Designing a minibinder against a PhnB-like protein

The target was a PhnB-like domain-containing protein from Bacilli, possibly just one domain of the full protein. Its site combined strands bearing Tyr5, His29, Met53, His54 and Gln56, a stretch of loops and short helices from Tyr33 to Gln48, and a loop carrying Ile71 and Leu72.

Target sequence: MIMPYINFDGDCEEAFLWYAKIFNGKIEHMAKYGDIPENSNSPMTVEQKRKVMHAQLMLTETGGISGADAILPIEKGGVISIHAHLTSEALAQKVFSALSEGGTVLGALATNPPPDDSGVSGSVKDKHGITWIISALKST

Starting binder, 82 residues: SEALEKVREEIRKYFADGYSEESLERLYRVAAKELGMSEEELRELVDEHLGHIIRRYRDRDDGRFAAAQMLARYILLLVLNR

In silico complex, binder last:
């Protein structure tokens, strides 16, 4: 299985919980710095404790994402999008609308041009900076 | 900083050689020097604080990458906070 690994700059947990709710997905693993036992010789700030060391989220039965919060600064890219092909048009509309909250719609979820007009697709950059392509076959 | 760059370089080598014991030893040696502690002290600190989490991932098929990432990021955090 190939899975995107996403670096966040502090919002990994918030994003993963949000995606889990949107996709009705399952966080398989999430390890945070705050899960480390207290040691008087190595205190962490509240901000450091909330950061994610590693997380994996299954978005559909066959695919998901991994990620963490980077300790050093990151550069946000724009070349890669995550393509989620969903099981129904109704689910695609629900997921697309939710991801669009606070984000930027790059292409409205709409019927594809012929000859692929049995499906819908759309693209959105969400409020956490992740670009999605959402698609499904149309209802008949 | 220079300390972060030295540790990042050893982390890069550790990932590049497939998480060998030899490269892990070099990583600990370099990081311990930058932190002003012995290698044994650093190993004990990492094991005490992170060992149970890392062991959960190391025995999984492709979990070695996740374990290595958590170890590397924790060491980087220690160097950042020194």
């Amino acid at each position: 299985m190939i899975m995107p690994y996403i670096n966040f700059d502090g919002d990994c947990e918030e994003a993963f919980l949000w995606y889990a709710k949107i996709f009705n997905g399952k966080i398989e693993h999430m390890a945070k710095y705050g899960d480390i036992p207290e040691n008087s010789n190595s205190p962490m700030t509240v901000e450091q404790k909330r950061k994610v060391m590693h997380a994996q989220l299954m978005l559909t039965e066959t695919g998901g994402i991994s990620g963490a919060d980077a300790i050093l600064p990151i550069e946000k890219g724009g070349v890669i999008s995550i393509h989620a092909h969903l099981t129904s048009e109704a689910l695609a509309q629900k997921v697309f609308s939710a991801l669009s909250e606070g984000g930027t719609v790059l292409g409205a979820l709409a019927t594809n041009p012929p000859p692929d007009d049995s499906g819908v697709s759309g693209s959105v950059k969400d409020k956490h900076g992740i670009t999605w392509i959402i698609s499904a076959l149309k209802s008949t | 900083s220079e300390a972060l760059e030295k540790v990042r370089e050893e982390i890069r080598k550790y990932f590049a050689d497939g998480y060998s014991e030899e490269s892990l030893e070099r990583l600990y040696r370099v990081a311990a020097k930058e932190l002003g502690m012995s290698e044994e002290e650093l190993r004990e600190l990492v094991d005490e604080h992170l060992g149970h989490i890392i062991r959960r991932y190391r025995d999984r098929d492709d979990g070695r990458f996740a374990a290595a990432q958590m170890l590397a990021r924790y060491i980087l955090l220690l160097v950042l906070n020194r």

All structures and outcomes here were computed, with predictions rather than experiments deciding each verdict. Every variant was made by editing the running best binder, initially the starting design, and was compared with it.

Leu50Phe, in binder helix 3, was expected to hurt. Leucine had packed against target Ile36 and Met53, and the variant could not be placed confidently on the target. A rigid aromatic ring may have been too bulky between those hydrophobic side chains.

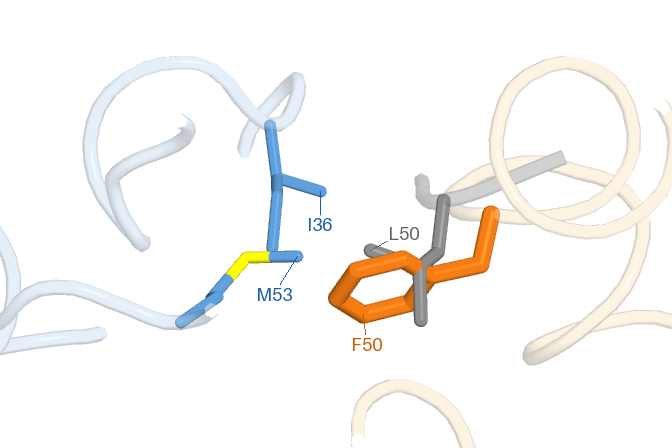
Leu50Phe beside target Ile36 and Met53, with the old side chain gray, the new one orange and target residues blue. Each close-up shows one of several predicted models, with close polar atoms joined by dashes; only those that persist from model to model count as bonds in the text.

Tyr74Met, in helix 4, was also predicted to hurt. The tyrosine had rested on target Ile36, and with methionine the binding arrangement was uncertain. Perhaps a flexible chain could not replace the ring's broad surface.

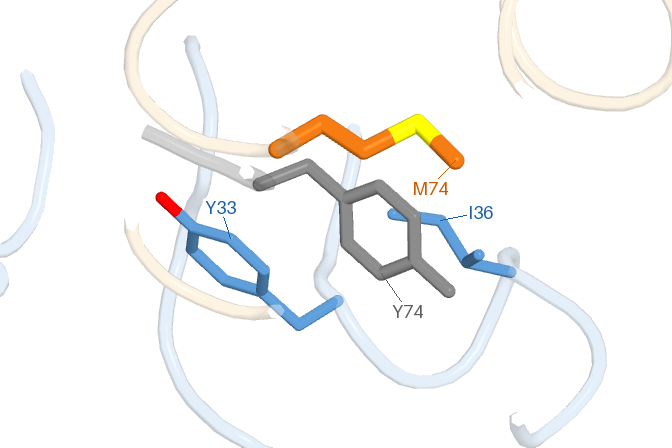
Tyr74Met with target Tyr33 and Ile36.

Arg73Gln, in helix 4, was expected to make little difference and was not kept. Arginine had hydrogen-bonded to target Tyr5 and Asn7. The variant gave no reliable model of the complex, so whether glutamine replaced those bonds was unknown.

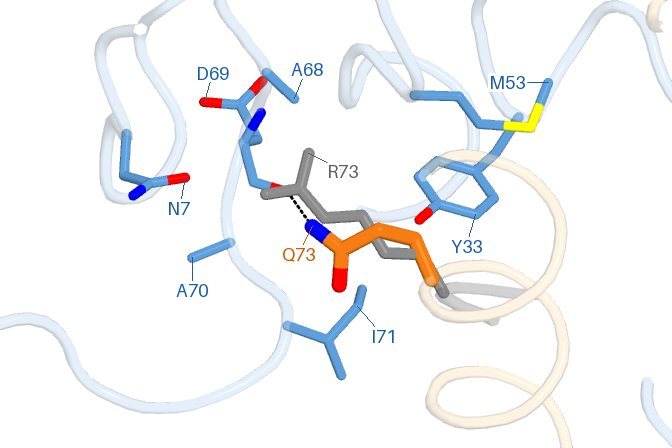
Arg73Gln with target residues including Asn7, Tyr33 and Met53.

Leu80Glu, near the end of helix 4, was expected to help greatly and became the running best. Leucine had only grazed target Ile71, and glutamate only grazed target Gln48. Elsewhere, binder Arg8 gained a hydrogen bond to the backbone of target Ile71, while binder Ile11 and Phe15 settled on target Ile71 and Leu72, respectively. Some packing on target Ile36 and His54 was lost. The benefit probably came indirectly, through closer seating of helix 1.

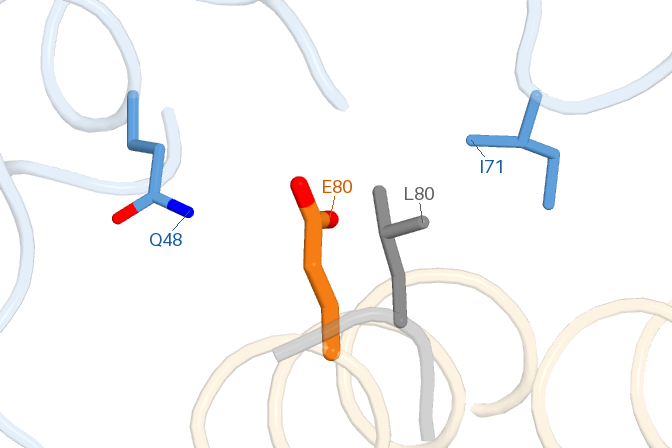
Leu80Glu with target Gln48 and Ile71.

Ala66Glu, in helix 4, was expected to hurt badly. Alanine had packed on target His54, and the variant had no dependable placement. This close contact probably left little room for a long, charged side chain.

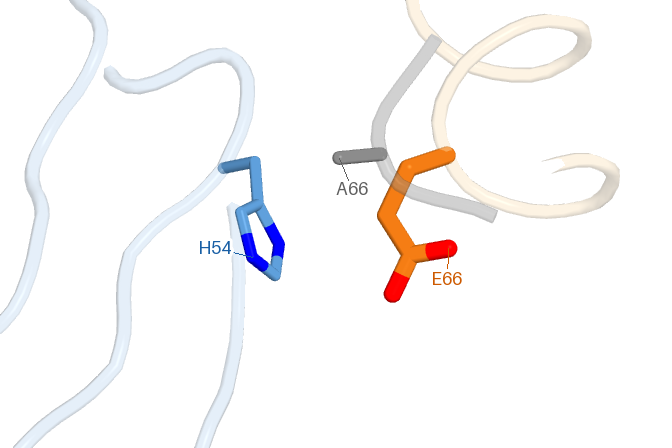
Ala66Glu with target His54.

Arg60Val in the loop before helix 4, combined with Ala72Met in that helix, was predicted to hurt severely. Arginine had packed on target His29 and hydrogen-bonded to it and to target Gln56, whereas alanine had just brushed target Ile71. The new complex was uncertain. Valine cannot make those side-chain bonds, but the added bulk of methionine could also have been responsible.

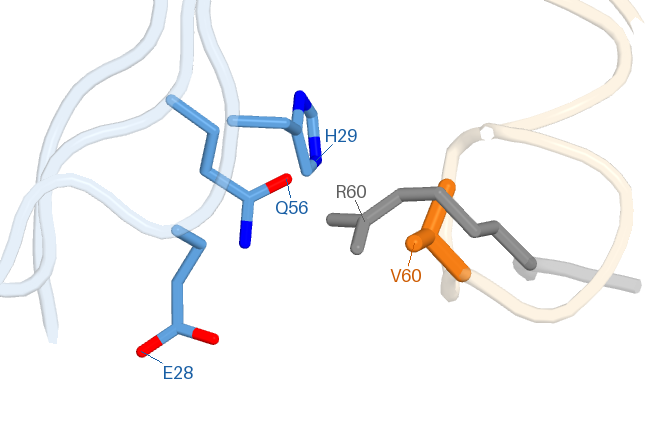
Arg60Val with target Glu28, His29 and Gln56.

For Arg8Glu, in helix 1, the prediction was that it would hurt considerably. Glutamate still packed on target Leu72 but lost arginine's hydrogen bond to the backbone of target Ile71, which a carboxylate cannot donate. Binder Ile11 and Phe15 also came off that loop. Despite new contacts by binder His49 and Arg73, helix 1 seemed to have lost an anchor.

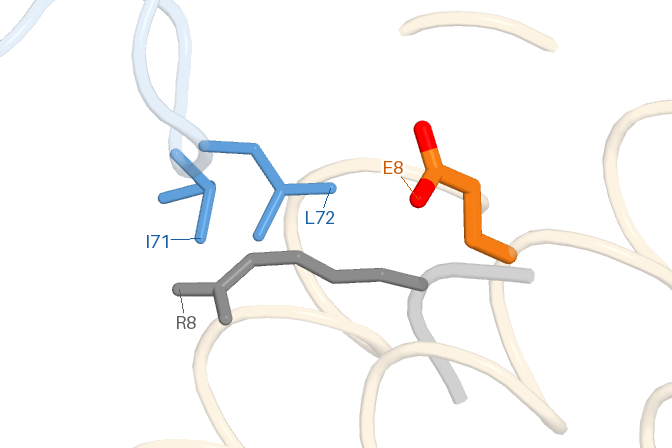
Arg8Glu with target Ile71 and Leu72.

Leu50Ala together with Asn81Gly, at the tip of helix 4, was expected to hurt a great deal. Leucine had covered target Ile36 and Met53, and asparagine had hydrogen-bonded to target Gln48 and the backbone of target Pro43. No trustworthy arrangement emerged. Both edits removed contacting atoms, so the blame could not be divided.

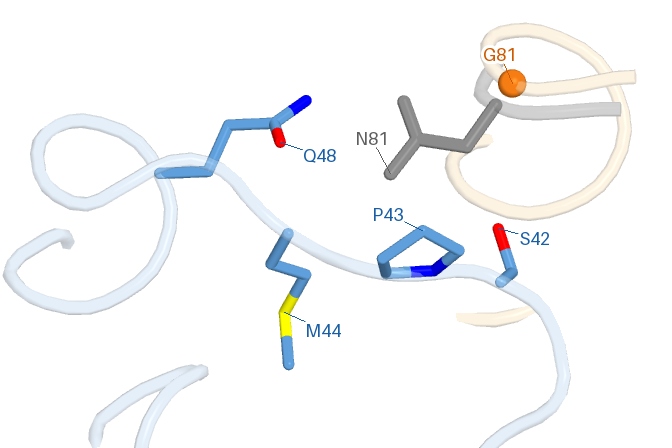
Asn81Gly with target Ser42, Pro43, Met44 and Gln48.

Arg12Leu in helix 1, paired with Ala66Ser, was expected to hurt sharply. Leucine kept the packing on target Leu72, and serine kept that on target His54 while adding a hydrogen bond to it. Binder Tyr57 also reached target His54. However, binder Phe15 left target Leu72, and binder Arg73 lost a bond to the backbone of target Met53. Neither edit was isolated, but an extra hydrogen bond did not guarantee improvement.

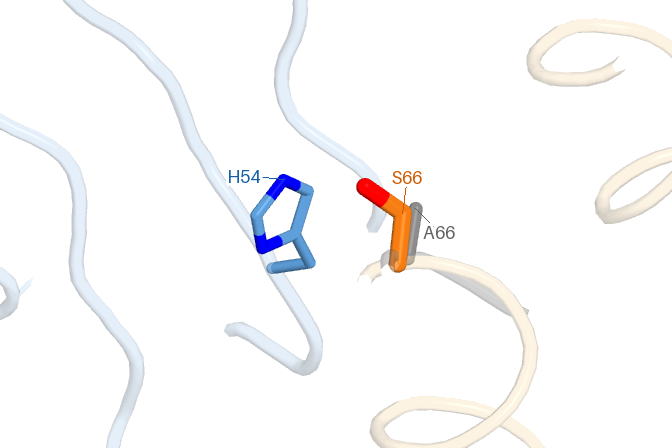
Ala66Ser with target His54.

Phe15Tyr, in helix 1, was expected to help and was carried forward. Both rings packed on target Leu72, and binder Arg73 lost its bond to the backbone of target Met53. The contacts did not explain the gain, though a hydroxyl might suit a partly exposed ring.

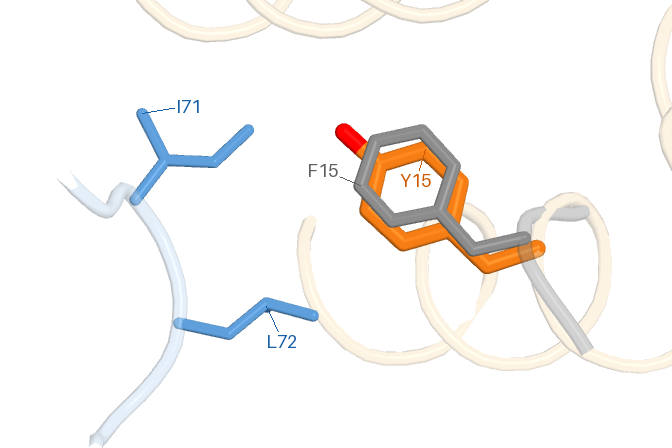
Phe15Tyr with target Ile71 and Leu72.

Phe65Trp, in helix 4, was predicted to hurt. Tryptophan packed on target Tyr5 and His54 just as phenylalanine had, and binder Met70 gained contact with target His54. No lost contact accounted for this, although the larger ring may have fitted less comfortably.

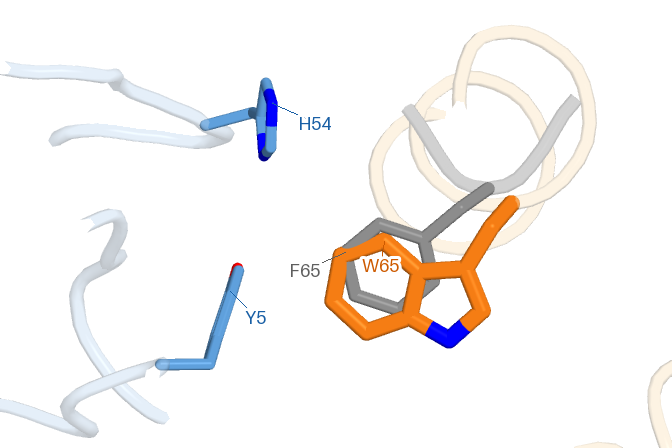
Phe65Trp with target Tyr5 and His54.

The edit Arg12Glu was expected to hurt too. Arginine had lightly touched target Leu72 and Pro73, while glutamate packed on target Leu72. Closer contact therefore brought no benefit. Both variants replacing this arginine had removed a positive charge, which may have mattered near a target rich in acidic residues.

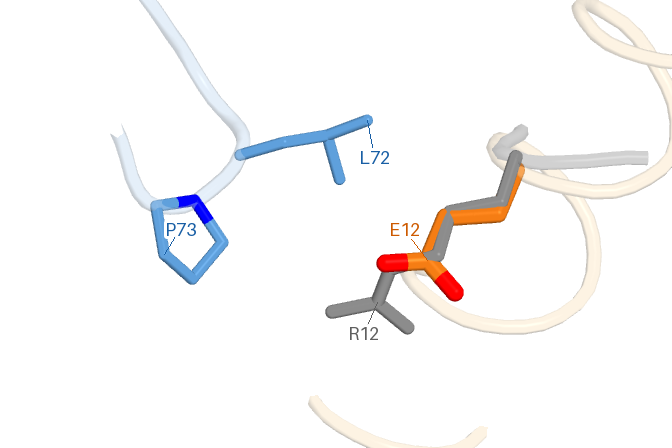
Arg12Glu with target Leu72 and Pro73.

Combining Arg60Ser with Arg73Gln was expected to hurt. Serine made no lasting target contact, giving up the bonds to target His29 and Gln56. Glutamine preserved arginine's packing on target Tyr33, Met53 and Ile71, while the backbone hydrogen bond moved from target Asp69 to Met53. Binder Tyr57 and Asn81 gained contacts, but binder Arg8 lost its backbone bond and Phe65 left target His54. Since Arg73Gln alone had been about neutral, Arg60Ser was the likelier cause, though that earlier comparison involved a different running best and an uncertain model.

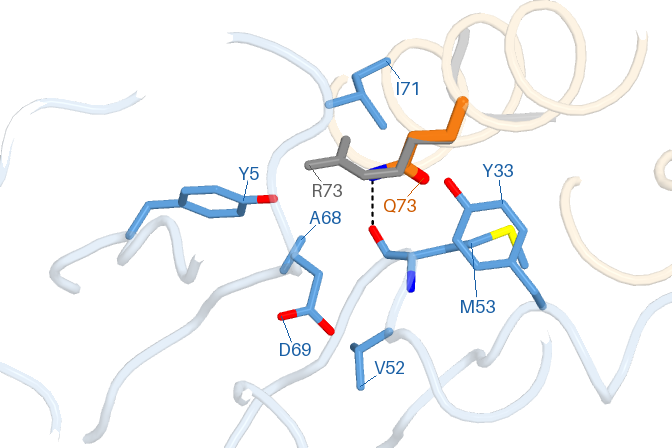
Arg73Gln with target residues including Tyr33, Met53, Asp69 and Ile71.

Gln69Ala, in helix 4, was expected neither to help nor to hurt, and the running best stayed. Glutamine had skimmed target Tyr5 and Met53, and alanine skimmed only the latter. This side chain apparently contributed little.

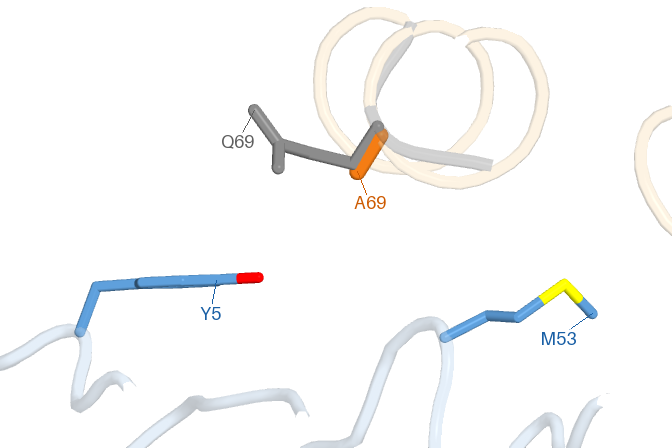
Gln69Ala with target Tyr5 and Met53.

With Met70Val, in helix 4, the change was expected to hurt. Valine still packed on target Met53, but binder Leu50 lost that residue, binder Ile53 lost target Ile36, and binder Asp62 lost its bond to target His54. New contacts by binder His49 and Asn81 did not compensate. The short, branched valine, also less suited to a helix, may have disturbed the surrounding packing.

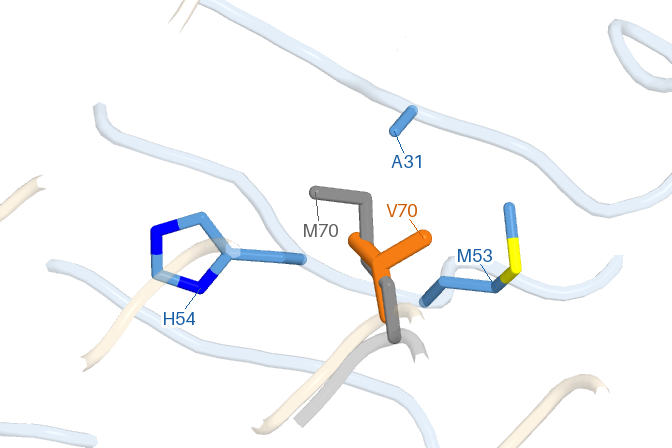
Met70Val with target Ala31, Met53 and His54.

Asp62Tyr, in the loop before helix 4, was predicted to hurt greatly. Aspartate had hydrogen-bonded to target His54, whereas tyrosine packed on it and bonded to target Gln56. Binder Met70 gained contact with target His54, but binder Phe65 lost it, and binder Arg60 lost its bond to target Gln56. The ring seemed to displace its neighbours from their partners.

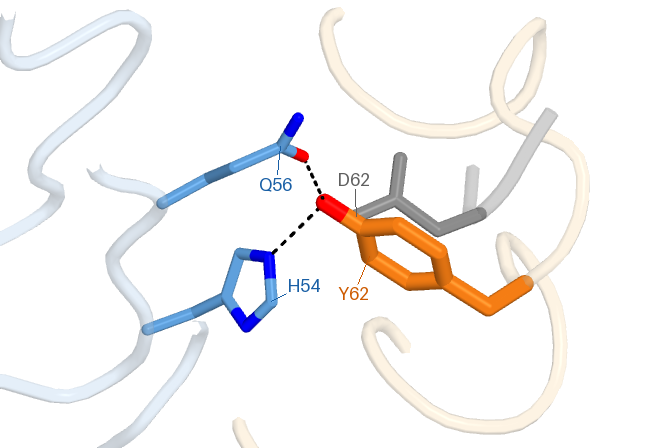
Asp62Tyr with target His54 and Gln56.

His49Tyr in helix 3, together with Asp62Glu, was expected to help, and both edits were kept. Histidine had packed on target Asn39, while tyrosine spread across target Pro37, Glu38 and Asn39. Glutamate gave up the bond to target His54 and only brushed it and target Gln56. The wider aromatic contact was a plausible source of the gain, but neither edit was tried alone.

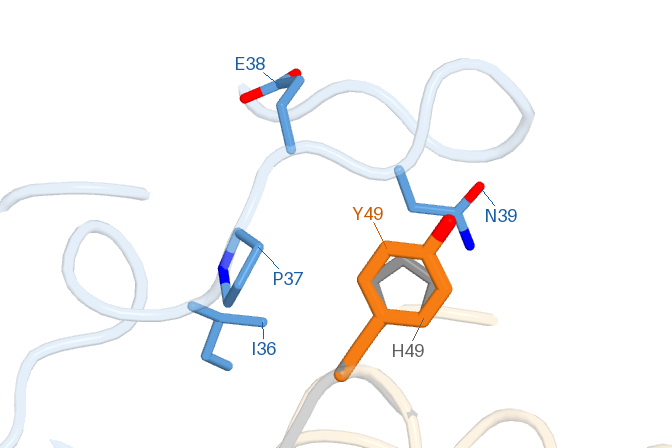
His49Tyr with target Ile36, Pro37, Glu38 and Asn39.

Leu77Met, in helix 4, was expected to hurt. Methionine retained the packing on target Tyr33 and Met44 but lost target Gln48. Branched leucine apparently filled this space better.

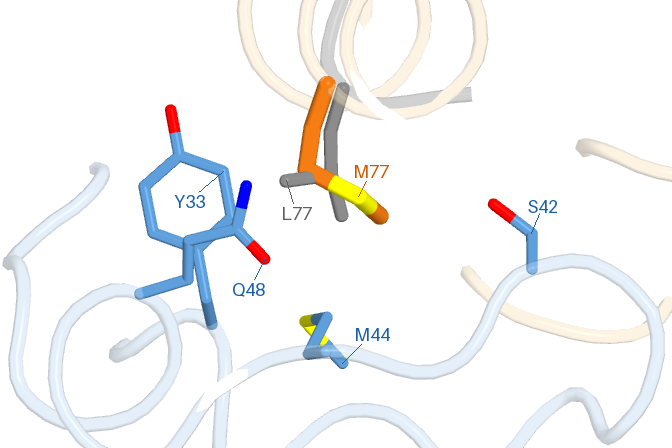
Leu77Met with target Tyr33, Ser42, Met44 and Gln48.

The best design overall carried Phe15Tyr, His49Tyr, Asp62Glu and Leu80Glu. It was predicted to bind far better than the start, with a confidently modelled interface.

Final binder: SEALEKVREEIRKYYADGYSEESLERLYRVAAKELGMSEEELRELVDEYLGHIIRRYRDRDEGRFAAAQMLARYILLLVENR

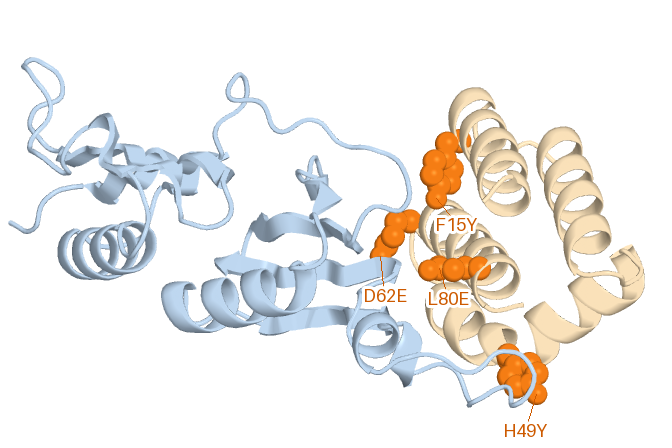
The final complex, with the target pale blue, the binder pale orange and side chains that differ from the start as orange spheres.

The predictions favored a closely fitted hydrophobic centre on the binder: Leu50 and Met70 on target Met53, Leu50 and Tyr74 on target Ile36, and Leu77 among target Tyr33, Met44 and Gln48. Against target His54, they preferred a small Ala66 and phenylalanine over tryptophan at binder position 65. At the target's Ile71 and Leu72 loop, they favored arginines at binder positions 8 and 12, tyrosine at 15, and glutamate over leucine at nearby 80.

Paired edits gave more tentative support to binder Tyr49 over target Pro37 to Asn39, and to hydrogen-bonding side chains at binder 60 and 81, facing target His29 and Gln56, and Pro43 and Gln48, respectively. Binder position 69 appeared tolerant, as possibly did 73. The changes predicted to be worth avoiding were glutamate at binder 8, 12 or 66, bulkier rings at 50, 62 or 65, and reshaping the hydrophobic side chains at 70, 74 and 77.